Scientist: The target is UPF0235 protein C0608_04905, from a Deltaproteobacteria bacterium.

Target sequence: MPALPPWLTSSPDGLLLSIWAKPRASRTKLAGERDGALAVALAAPPVDGEANAELVKFFSKLLGTPKKNISVAKGATGRSKTLLISGVSEEEALKILTAY

Starting nanobody, numbered sequentially along the chain: QVQLVESGGGSVQAGGSLRLSCAASGNIDSVNSVGWFRQAPGKEREGVAALFTPLEKTYYADSVKGRFTVSLDNAKNTVYLQMNSLKPEDTALYYCAAVRAGKLDYLLKPEQYEYWGQGTQVTVSA

Predicted complex (target, then binder):
Amino acid sequence: MPALPPWLTSSPDGLLLSIWAKPRASRTKLAGERDGALAVALAAPPVDGEANAELVKFFSKLLGTPKKNISVAKGATGRSKTLLISGVSEEEALKILTAY
Amino acid sequence: QVQLVESGGGSVQAGGSLRLSCAASGNIDSVNSVGWFRQAPGKEREGVAALFTPLEKTYYADSVKGRFTVSLDNAKNTVYLQMNSLKPEDTALYYCAAVRAGKLDYLLKPEQYEYWGQGTQVTVSA
Repeated sequence: MPALPPWLTSSPDGLLLSIWAKPRASRTKLAGERDGALAVALAAPPVDGEANAELVKFFSKLLGTPKKNISVAKGATGRSKTLLISGVSEEEALKILTAY
Repeated sequence: QVQLVESGGGSVQAGGSLRLSCAASGNIDSVNSVGWFRQAPGKEREGVAALFTPLEKTYYADSVKGRFTVSLDNAKNTVYLQMNSLKPEDTALYYCAAVRAGKLDYLLKPEQYEYWGQGTQVTVSA
């Protein structure tokens, strides 16, 4: 089995995705890795609620799972955040998140 | 709840070009993949090109690589298929299709797609 990247972990409740967020982007996109986290440029101001909502929206579309299946488990403030994601397999998530 | 309307088909001579459009409406934020498919008389529907929209990543059948280009205009919610260097073998009814959760290994497989347009005819004469 291939080794998982440091930013993707399985748990009983779903996938845990470690994010480093870069606010004030012109559009939301995957932006590589930073310090073991998946870097994400966000089309949102550096306001916690708006940044978290944009992350949920982006990953919902990217992974093909409803917004209700995605929550911010850690990092309500600051750039380091952890998302809890269900409704997508580890294998498919890894394919998508490494395809850019 | 997603509607797709193709346009831009027509007749051209071999070597010519056409641009197909796929205008999307309805709950378009729910889909993450759009594909172009074609079906010639007596043949199975086949994948031609696809776009995985969140990564803007494109996929092409071997028979069209280098000749066809898929692109997206987000402002118009329209996906285009630019078809250059057309051959008589490209003659077919072309369909636009969309799916909520595209699997990357299957983006050119019609079985994956949930929403379909009615098709636009492309005819390439020798």

Colleague: All structures and mutation effects here are computed predictions, not measurements.

Scientist: Is the nanobody with leucine in place of Phe52 and valine in place of Gly102 predicted to gain affinity?

Colleague: No, predicted affinity falls sharply, and the mutant has no reliable placement. Phe52, in CDR2, originally rests against the target's Leu62 and Ile96, a hydrophobic patch that a smaller side chain may cover poorly. Valine could also constrain CDR3 at Gly102.

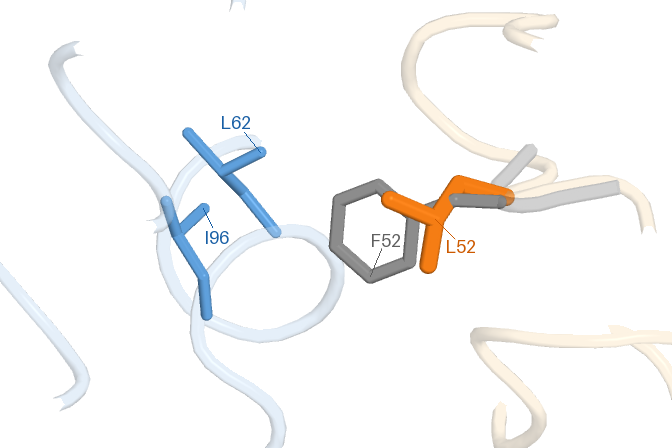
Leucine in place of Phe52, overlaid on the earlier pose by target Leu62 and Ile96, with the old side chain gray, the new orange and target residues blue. The close-ups each come from a single predicted structure, whose polar contacts are dashed; only those that persist from model to model count as bonds in the text.

Scientist: Tell me whether tyrosine in place of Pro54, with glutamine in place of Asp105, gains or loses predicted affinity.

Colleague: It loses a great deal, leaving the binding arrangement uncertain. Pro54 nestles against the target's Lys61 and Leu62, where tyrosine may be too bulky. Neutral glutamine also cannot reproduce Asp105's salt bridge to target Lys95.

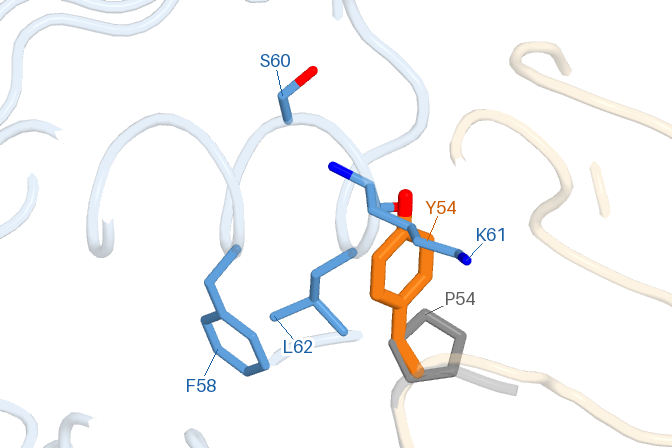
Tyrosine in place of Pro54, overlaid on the earlier pose near target Phe58, Lys61 and Leu62.

Scientist: Is leucine in place of Phe52, with serine in place of Asp105, predicted to improve on the best design so far?

Colleague: No, it is a step backward, and the nanobody docks differently. Residue 52 leaves the target's Leu62 and Ile96 for Ser11, while residue 105 trades its salt bridge with Lys95 for a glancing contact with Pro12. Changing both anchors may make the original site less attractive.

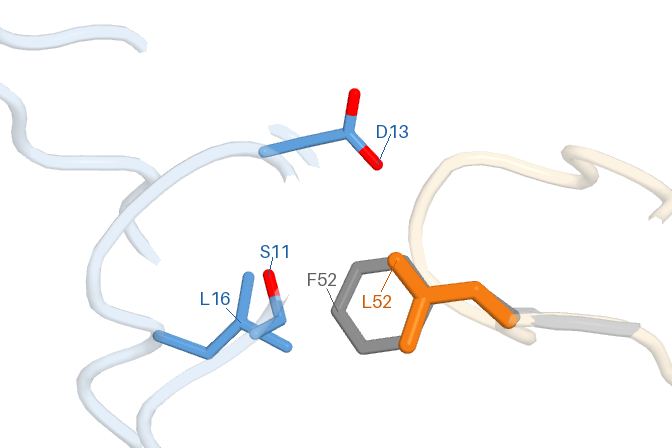
Leucine in place of Phe52, with the old binder overlaid on the new pose near target Ser11, Asp13 and Leu16.

Scientist: Does aspartate in place of Thr53, with arginine in place of Lys109, weaken the modelled hold?

Colleague: Yes, greatly, and no dependable pose emerges. Thr53 only grazes the target's Lys61, and Lys109 has no consistent partner, so the contacts don't explain this loss.

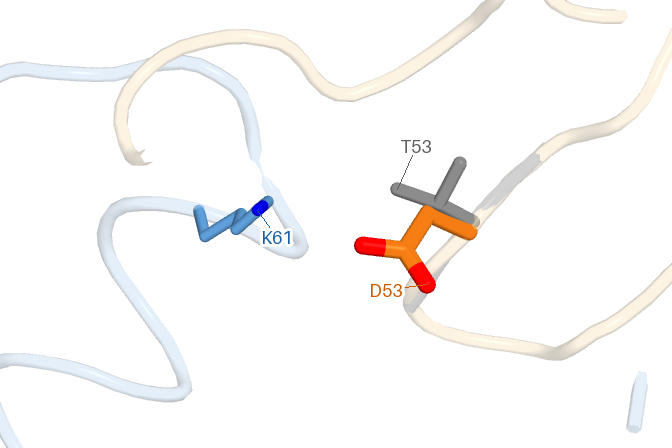
Aspartate in place of Thr53, overlaid on the earlier pose beside target Lys61.

Scientist: Rate leucine in place of both Phe52 and Gly102: helps, hurts or neutral?

Colleague: It hurts predicted binding badly, and the docking is unresolved. Gly102 just brushes the target's Glu92, so its value may lie in backbone freedom. Every mutant lacking Phe52 fares worse, which suggests the ring matters against target Leu62 and Ile96, though each carries a second mutation.

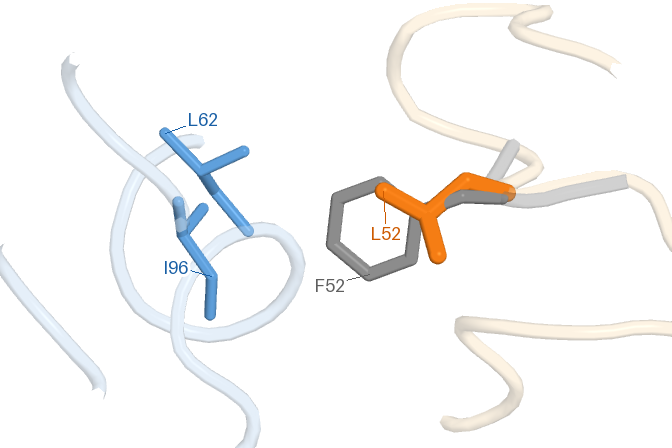
Leucine in place of Phe52, overlaid on the earlier pose against target Leu62 and Ile96.

Scientist: Would the nanobody bind better or worse with aspartate in place of Leu104 and arginine in place of Asp105?

Colleague: Far worse, by prediction, with no settled pose. Leu104 in CDR3 lies against the target's Ile96, and its backbone hydrogen-bonds to Glu92. Aspartate would bring negative charge to that hydrophobic contact, while arginine would confront target Lys95 with a like charge.

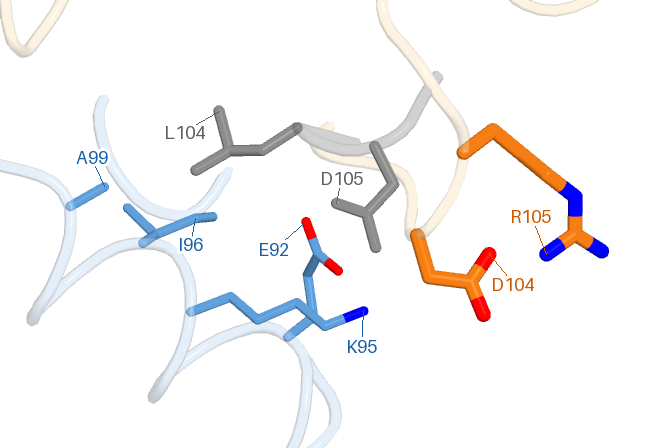
Aspartate and arginine in place of Leu104 and Asp105, overlaid on the earlier pose near target Glu92, Lys95 and Ile96.

Scientist: Is methionine in place of Asp29, with glutamate in place of Asn32, a predicted gain in affinity?

Colleague: No, it is a large loss, and the placement becomes unreliable. In CDR1, Asp29 only skims the target's Lys61, but Asn32 leans on it and hydrogen-bonds to its backbone. Glutamate's side chain ordinarily cannot donate a hydrogen bond, which may matter here.

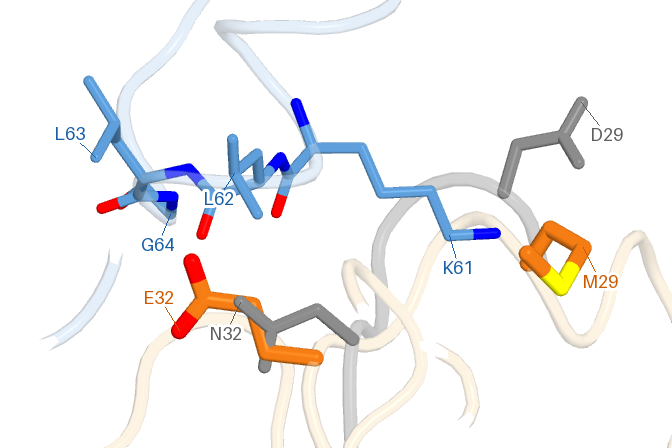
Methionine and glutamate in place of Asp29 and Asn32, overlaid on the earlier pose near target Lys61 and Leu62.

Scientist: Does leucine in place of Ile28, with valine in place of Leu55, gain or lose predicted affinity?

Colleague: It loses heavily and finds no convincing fit. Ile28 hardly meets the target's Lys61, whereas Leu55 sits among target Leu30, Leu62, Ala99 and Tyr100. Valine is also hydrophobic, but may be too short to fill that space.

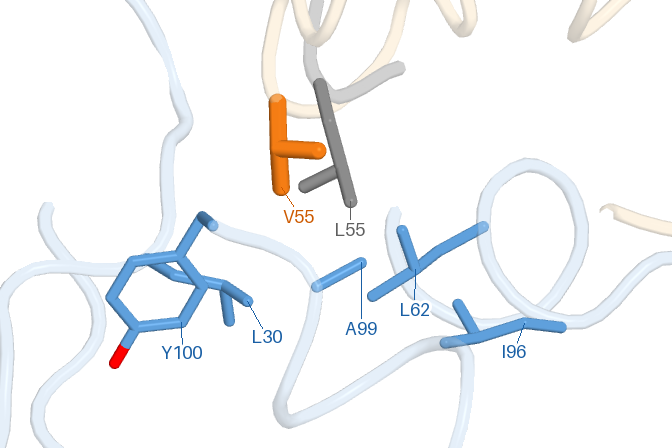
Valine in place of Leu55, among target Leu30, Leu62, Ala99 and Tyr100.

Scientist: Is valine in place of Asn32, with phenylalanine in place of Pro54, a predicted improvement?

Colleague: No, a big step backward, without a trustworthy pose. Valine's side chain cannot make Asn32's hydrogen bond to the target's Lys61 backbone. Phenylalanine, like tyrosine, may overcrowd Pro54's spot against target Lys61 and Leu62.

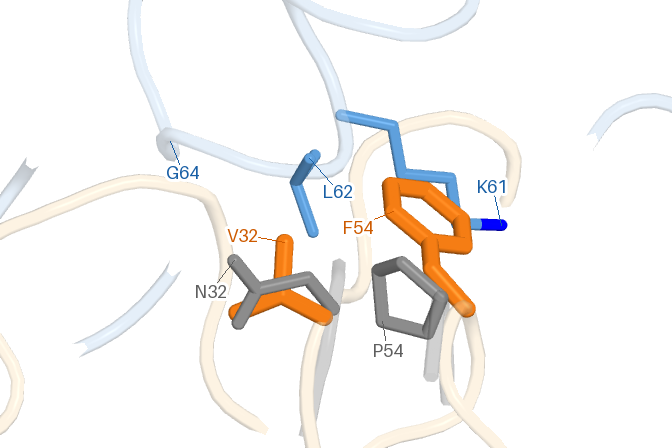
Valine and phenylalanine in place of Asn32 and Pro54, overlaid on the earlier pose near target Lys61, Leu62 and Gly64.

Scientist: Does glutamate in place of Asn32, with leucine in place of Lys103, loosen the predicted hold?

Colleague: Yes, severely, leaving the orientation in doubt. Lys103 lies against the target's Glu92, and leucine removes a positive charge that may suit that acidic neighbor. Asn32's hydrogen bond is probably sacrificed again, so either mutation could be responsible.

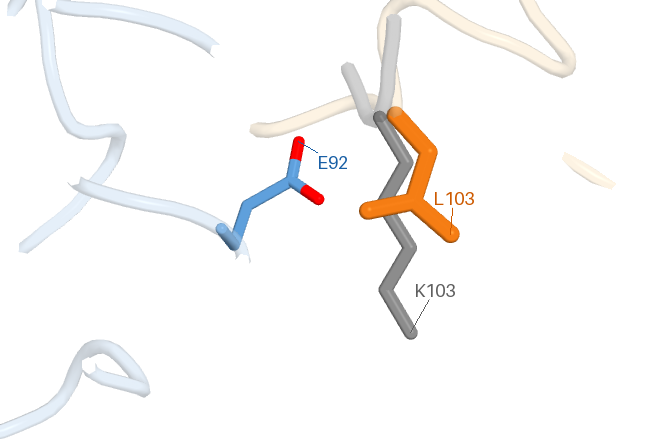
Leucine in place of Lys103, overlaid on the earlier pose beside target Glu92.

Scientist: How do you rate proline in place of Asp29, with aspartate in place of Gly102?

Colleague: It hurts modelled binding greatly, and no clear pose remains. The original residues only brush the target's Lys61 and Glu92, respectively. Adding proline and removing glycine both restrict the backbone, so altered loop shapes are a possible cause.

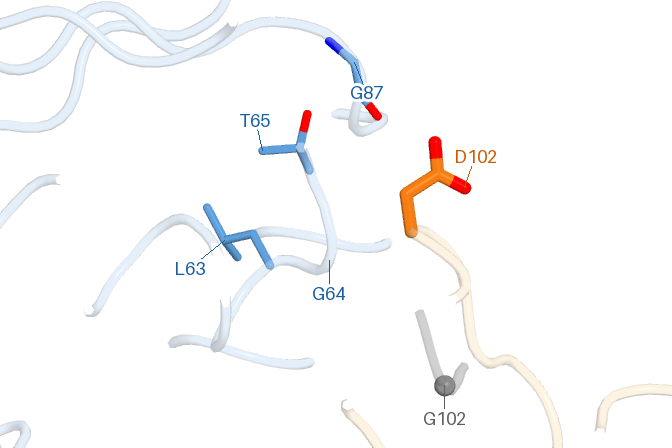
Aspartate in place of Gly102, overlaid on the earlier pose near target Leu63, Gly64 and Thr65.

Scientist: Would binding be better or worse with threonine in place of Pro54 and valine in place of Gly102?

Colleague: Much worse, the prediction says, with uncertain docking. Threonine is compact but brings a hydroxyl to where Pro54 meets the target's Lys61 and Leu62. Yet every mutant lacking Gly102 does badly, so threonine may not be the cause.

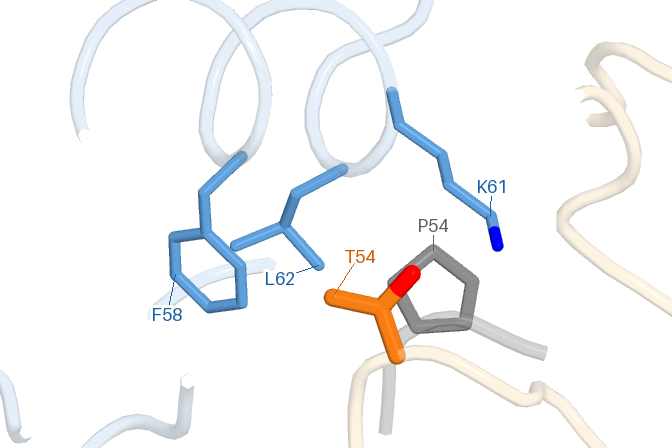
Threonine in place of Pro54, near target Phe58, Lys61 and Leu62.

Scientist: Does asparagine in place of Lys103, with phenylalanine in place of Leu104, raise predicted affinity?

Colleague: No, it drops steeply, and the mutant cannot be placed with confidence. Asparagine lacks lysine's reach and charge beside the target's Glu92. Phenylalanine may fit poorly against target Ile96, perhaps displacing the backbone that bonds to Glu92.

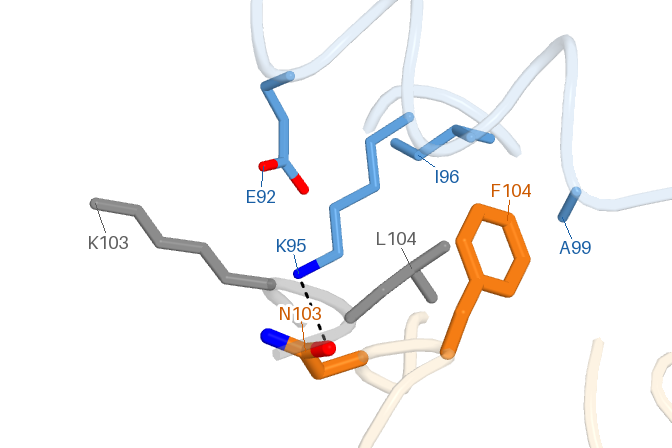
Asparagine and phenylalanine in place of Lys103 and Leu104, near target Glu92, Lys95 and Ile96.

Scientist: Tell me whether isoleucine in place of Val31, with leucine in place of Lys57, gains or loses predicted affinity.

Colleague: It gains, and both mutations carry forward in the new best design so far. Residue 31 still only grazes the target's Lys61. Residue 57 now just brushes target Ala99 instead of resting on it, and the nanobody's Leu55 loses its contact with Ala99. An uncharged side chain might suit this nonpolar edge, but the contacts don't explain the gain.

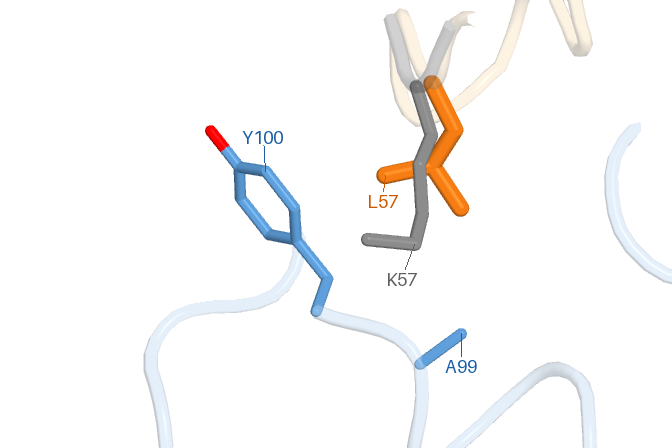
Leucine in place of Lys57, beside target Ala99 and Tyr100.

Scientist: Is valine in place of Pro54, with threonine in place of Arg100, predicted to improve on that design?

Colleague: Yes, it is an improvement, and both are kept. Val54 retains proline's contacts with the target's Lys61 and Leu62 and also reaches Phe58. A compact, nonpolar branch plausibly fills this spot without crowding it. The nanobody's residue 100 only skims target Gly64 before and after, though its mutation could still contribute.

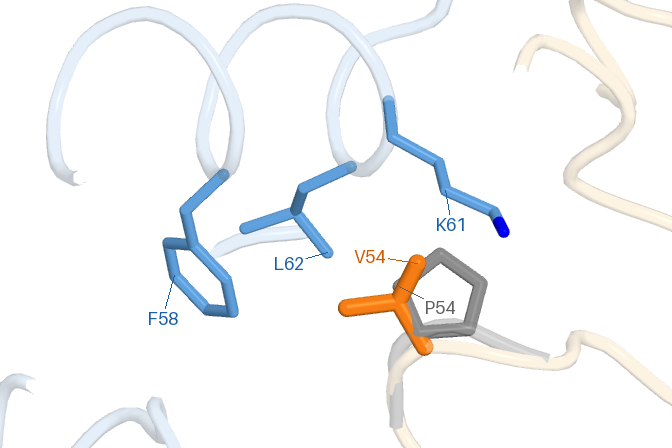
Valine in place of Pro54, against target Phe58, Lys61 and Leu62.

Scientist: Does tryptophan in place of Leu55, with isoleucine in place of Leu57, reduce the predicted hold?

Colleague: Yes, drastically, and the pose becomes unreliable. In the best design so far, Leu55 fits among the target's Leu30, Leu62, Ile96 and Tyr100, while Leu57 has only slight contact with Ala99. Tryptophan may be too large where valine seems too small, although neither appears alone.

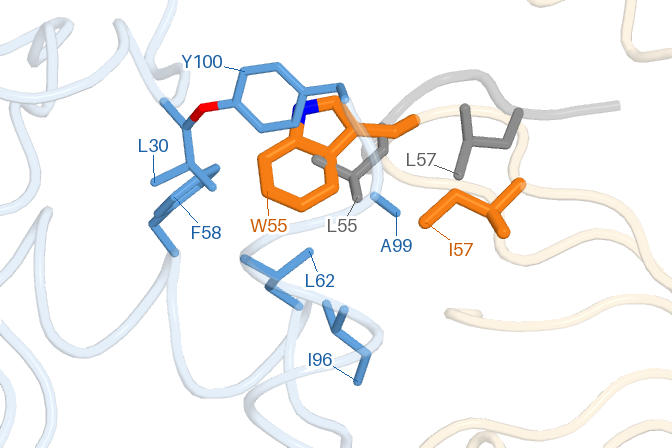
Tryptophan and isoleucine in place of Leu55 and Leu57, overlaid on the earlier pose near target Leu30, Leu62, Ile96, Ala99 and Tyr100.

Scientist: Does tryptophan in place of Val54, with asparagine in place of Ala101, help or hurt?

Colleague: It hurts predicted binding badly, with no credible docking. Val54 sits against the target's Phe58, Lys61 and Leu62, and Ala101 against Gly64. All three aromatic replacements at position 54 accompany large losses, which suggests limited room.

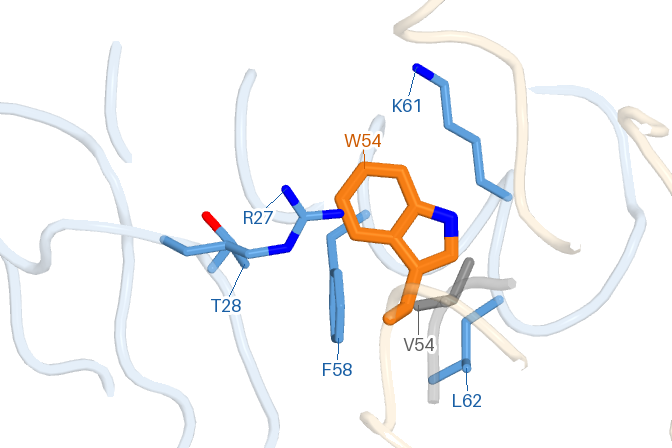
Tryptophan in place of Val54, overlaid on the earlier pose near target Phe58, Lys61 and Leu62.

Scientist: Would the nanobody bind better or worse with asparagine in place of Ala101 and lysine in place of Glu114?

Colleague: Better, by prediction, and both mutations stay. Asn101 rests on the target's Gly64 as alanine does, and residue 114 has no lasting target contact either way. The nanobody's Asp105 now also presses against target Lys95, so the benefit may be indirect. Since Asn101 is tolerated here, tryptophan is the likelier cause of the previous loss.

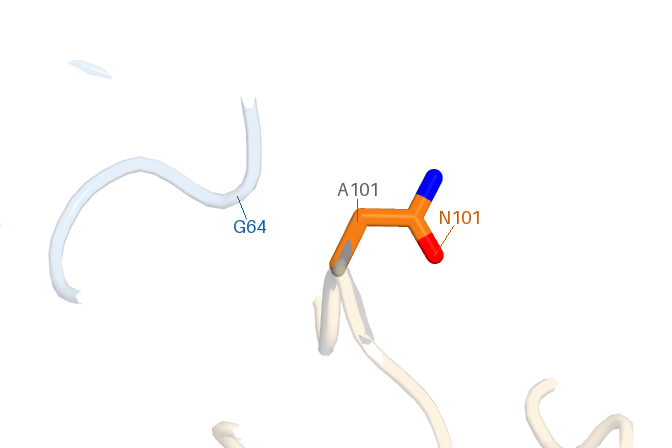
Asparagine in place of Ala101, beside target Gly64.

Scientist: Which design is best overall?

Colleague: This last one, with a confidently modelled interface and far better predicted binding than the start. It carries Ile31, Val54, Leu57, Thr100, Asn101 and Lys114: QVQLVESGGGSVQAGGSLRLSCAASGNIDSINSVGWFRQAPGKEREGVAALFTVLELTYYADSVKGRFTVSLDNAKNTVYLQMNSLKPEDTALYYCAAVTNGKLDYLLKPEQYKYWGQGTQVTVSA

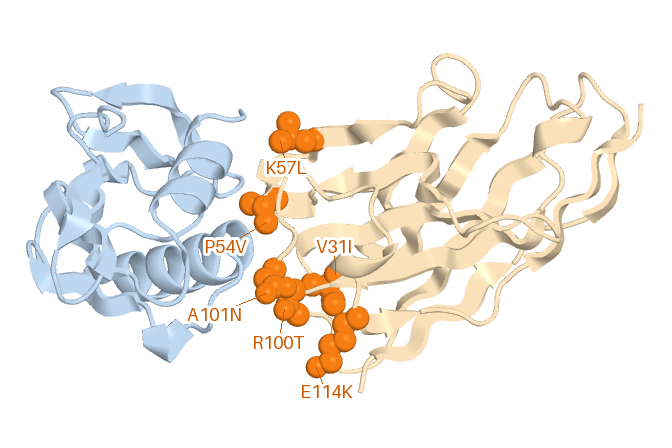
The whole final complex, with the target pale blue, the binder pale orange and side chains that differ from the start as orange spheres.

Scientist: What does this target want from a binder?

Colleague: The predictions favor well-sized hydrophobic side chains against its helices and neighboring residues. The binder's Phe52 covers target Leu62 and Ile96, and its compact Val54 meets Phe58, Lys61 and Leu62. Its Leu55 fits among target Leu30, Leu62, Ile96 and Tyr100, and its Leu104 adds to the cover on Ile96.

Around that core, they favor matched polar partners. The binder's Glu56 and Asp105 form salt bridges with target Arg27 and Lys95, and its Lys103 lies against Glu92. Its Asn32 and the backbone of its Asp29 hydrogen-bond to target Lys61, while the backbone of its Leu104 bonds to Glu92.

The predictions argue against aromatic rings at binder position 54, resizing Leu55 or Leu104, replacing Phe52, Asn32 or Gly102, and removing the charges at 103 and 105. Because every mutant carries a pair of mutations, these preferences for individual positions remain inferences.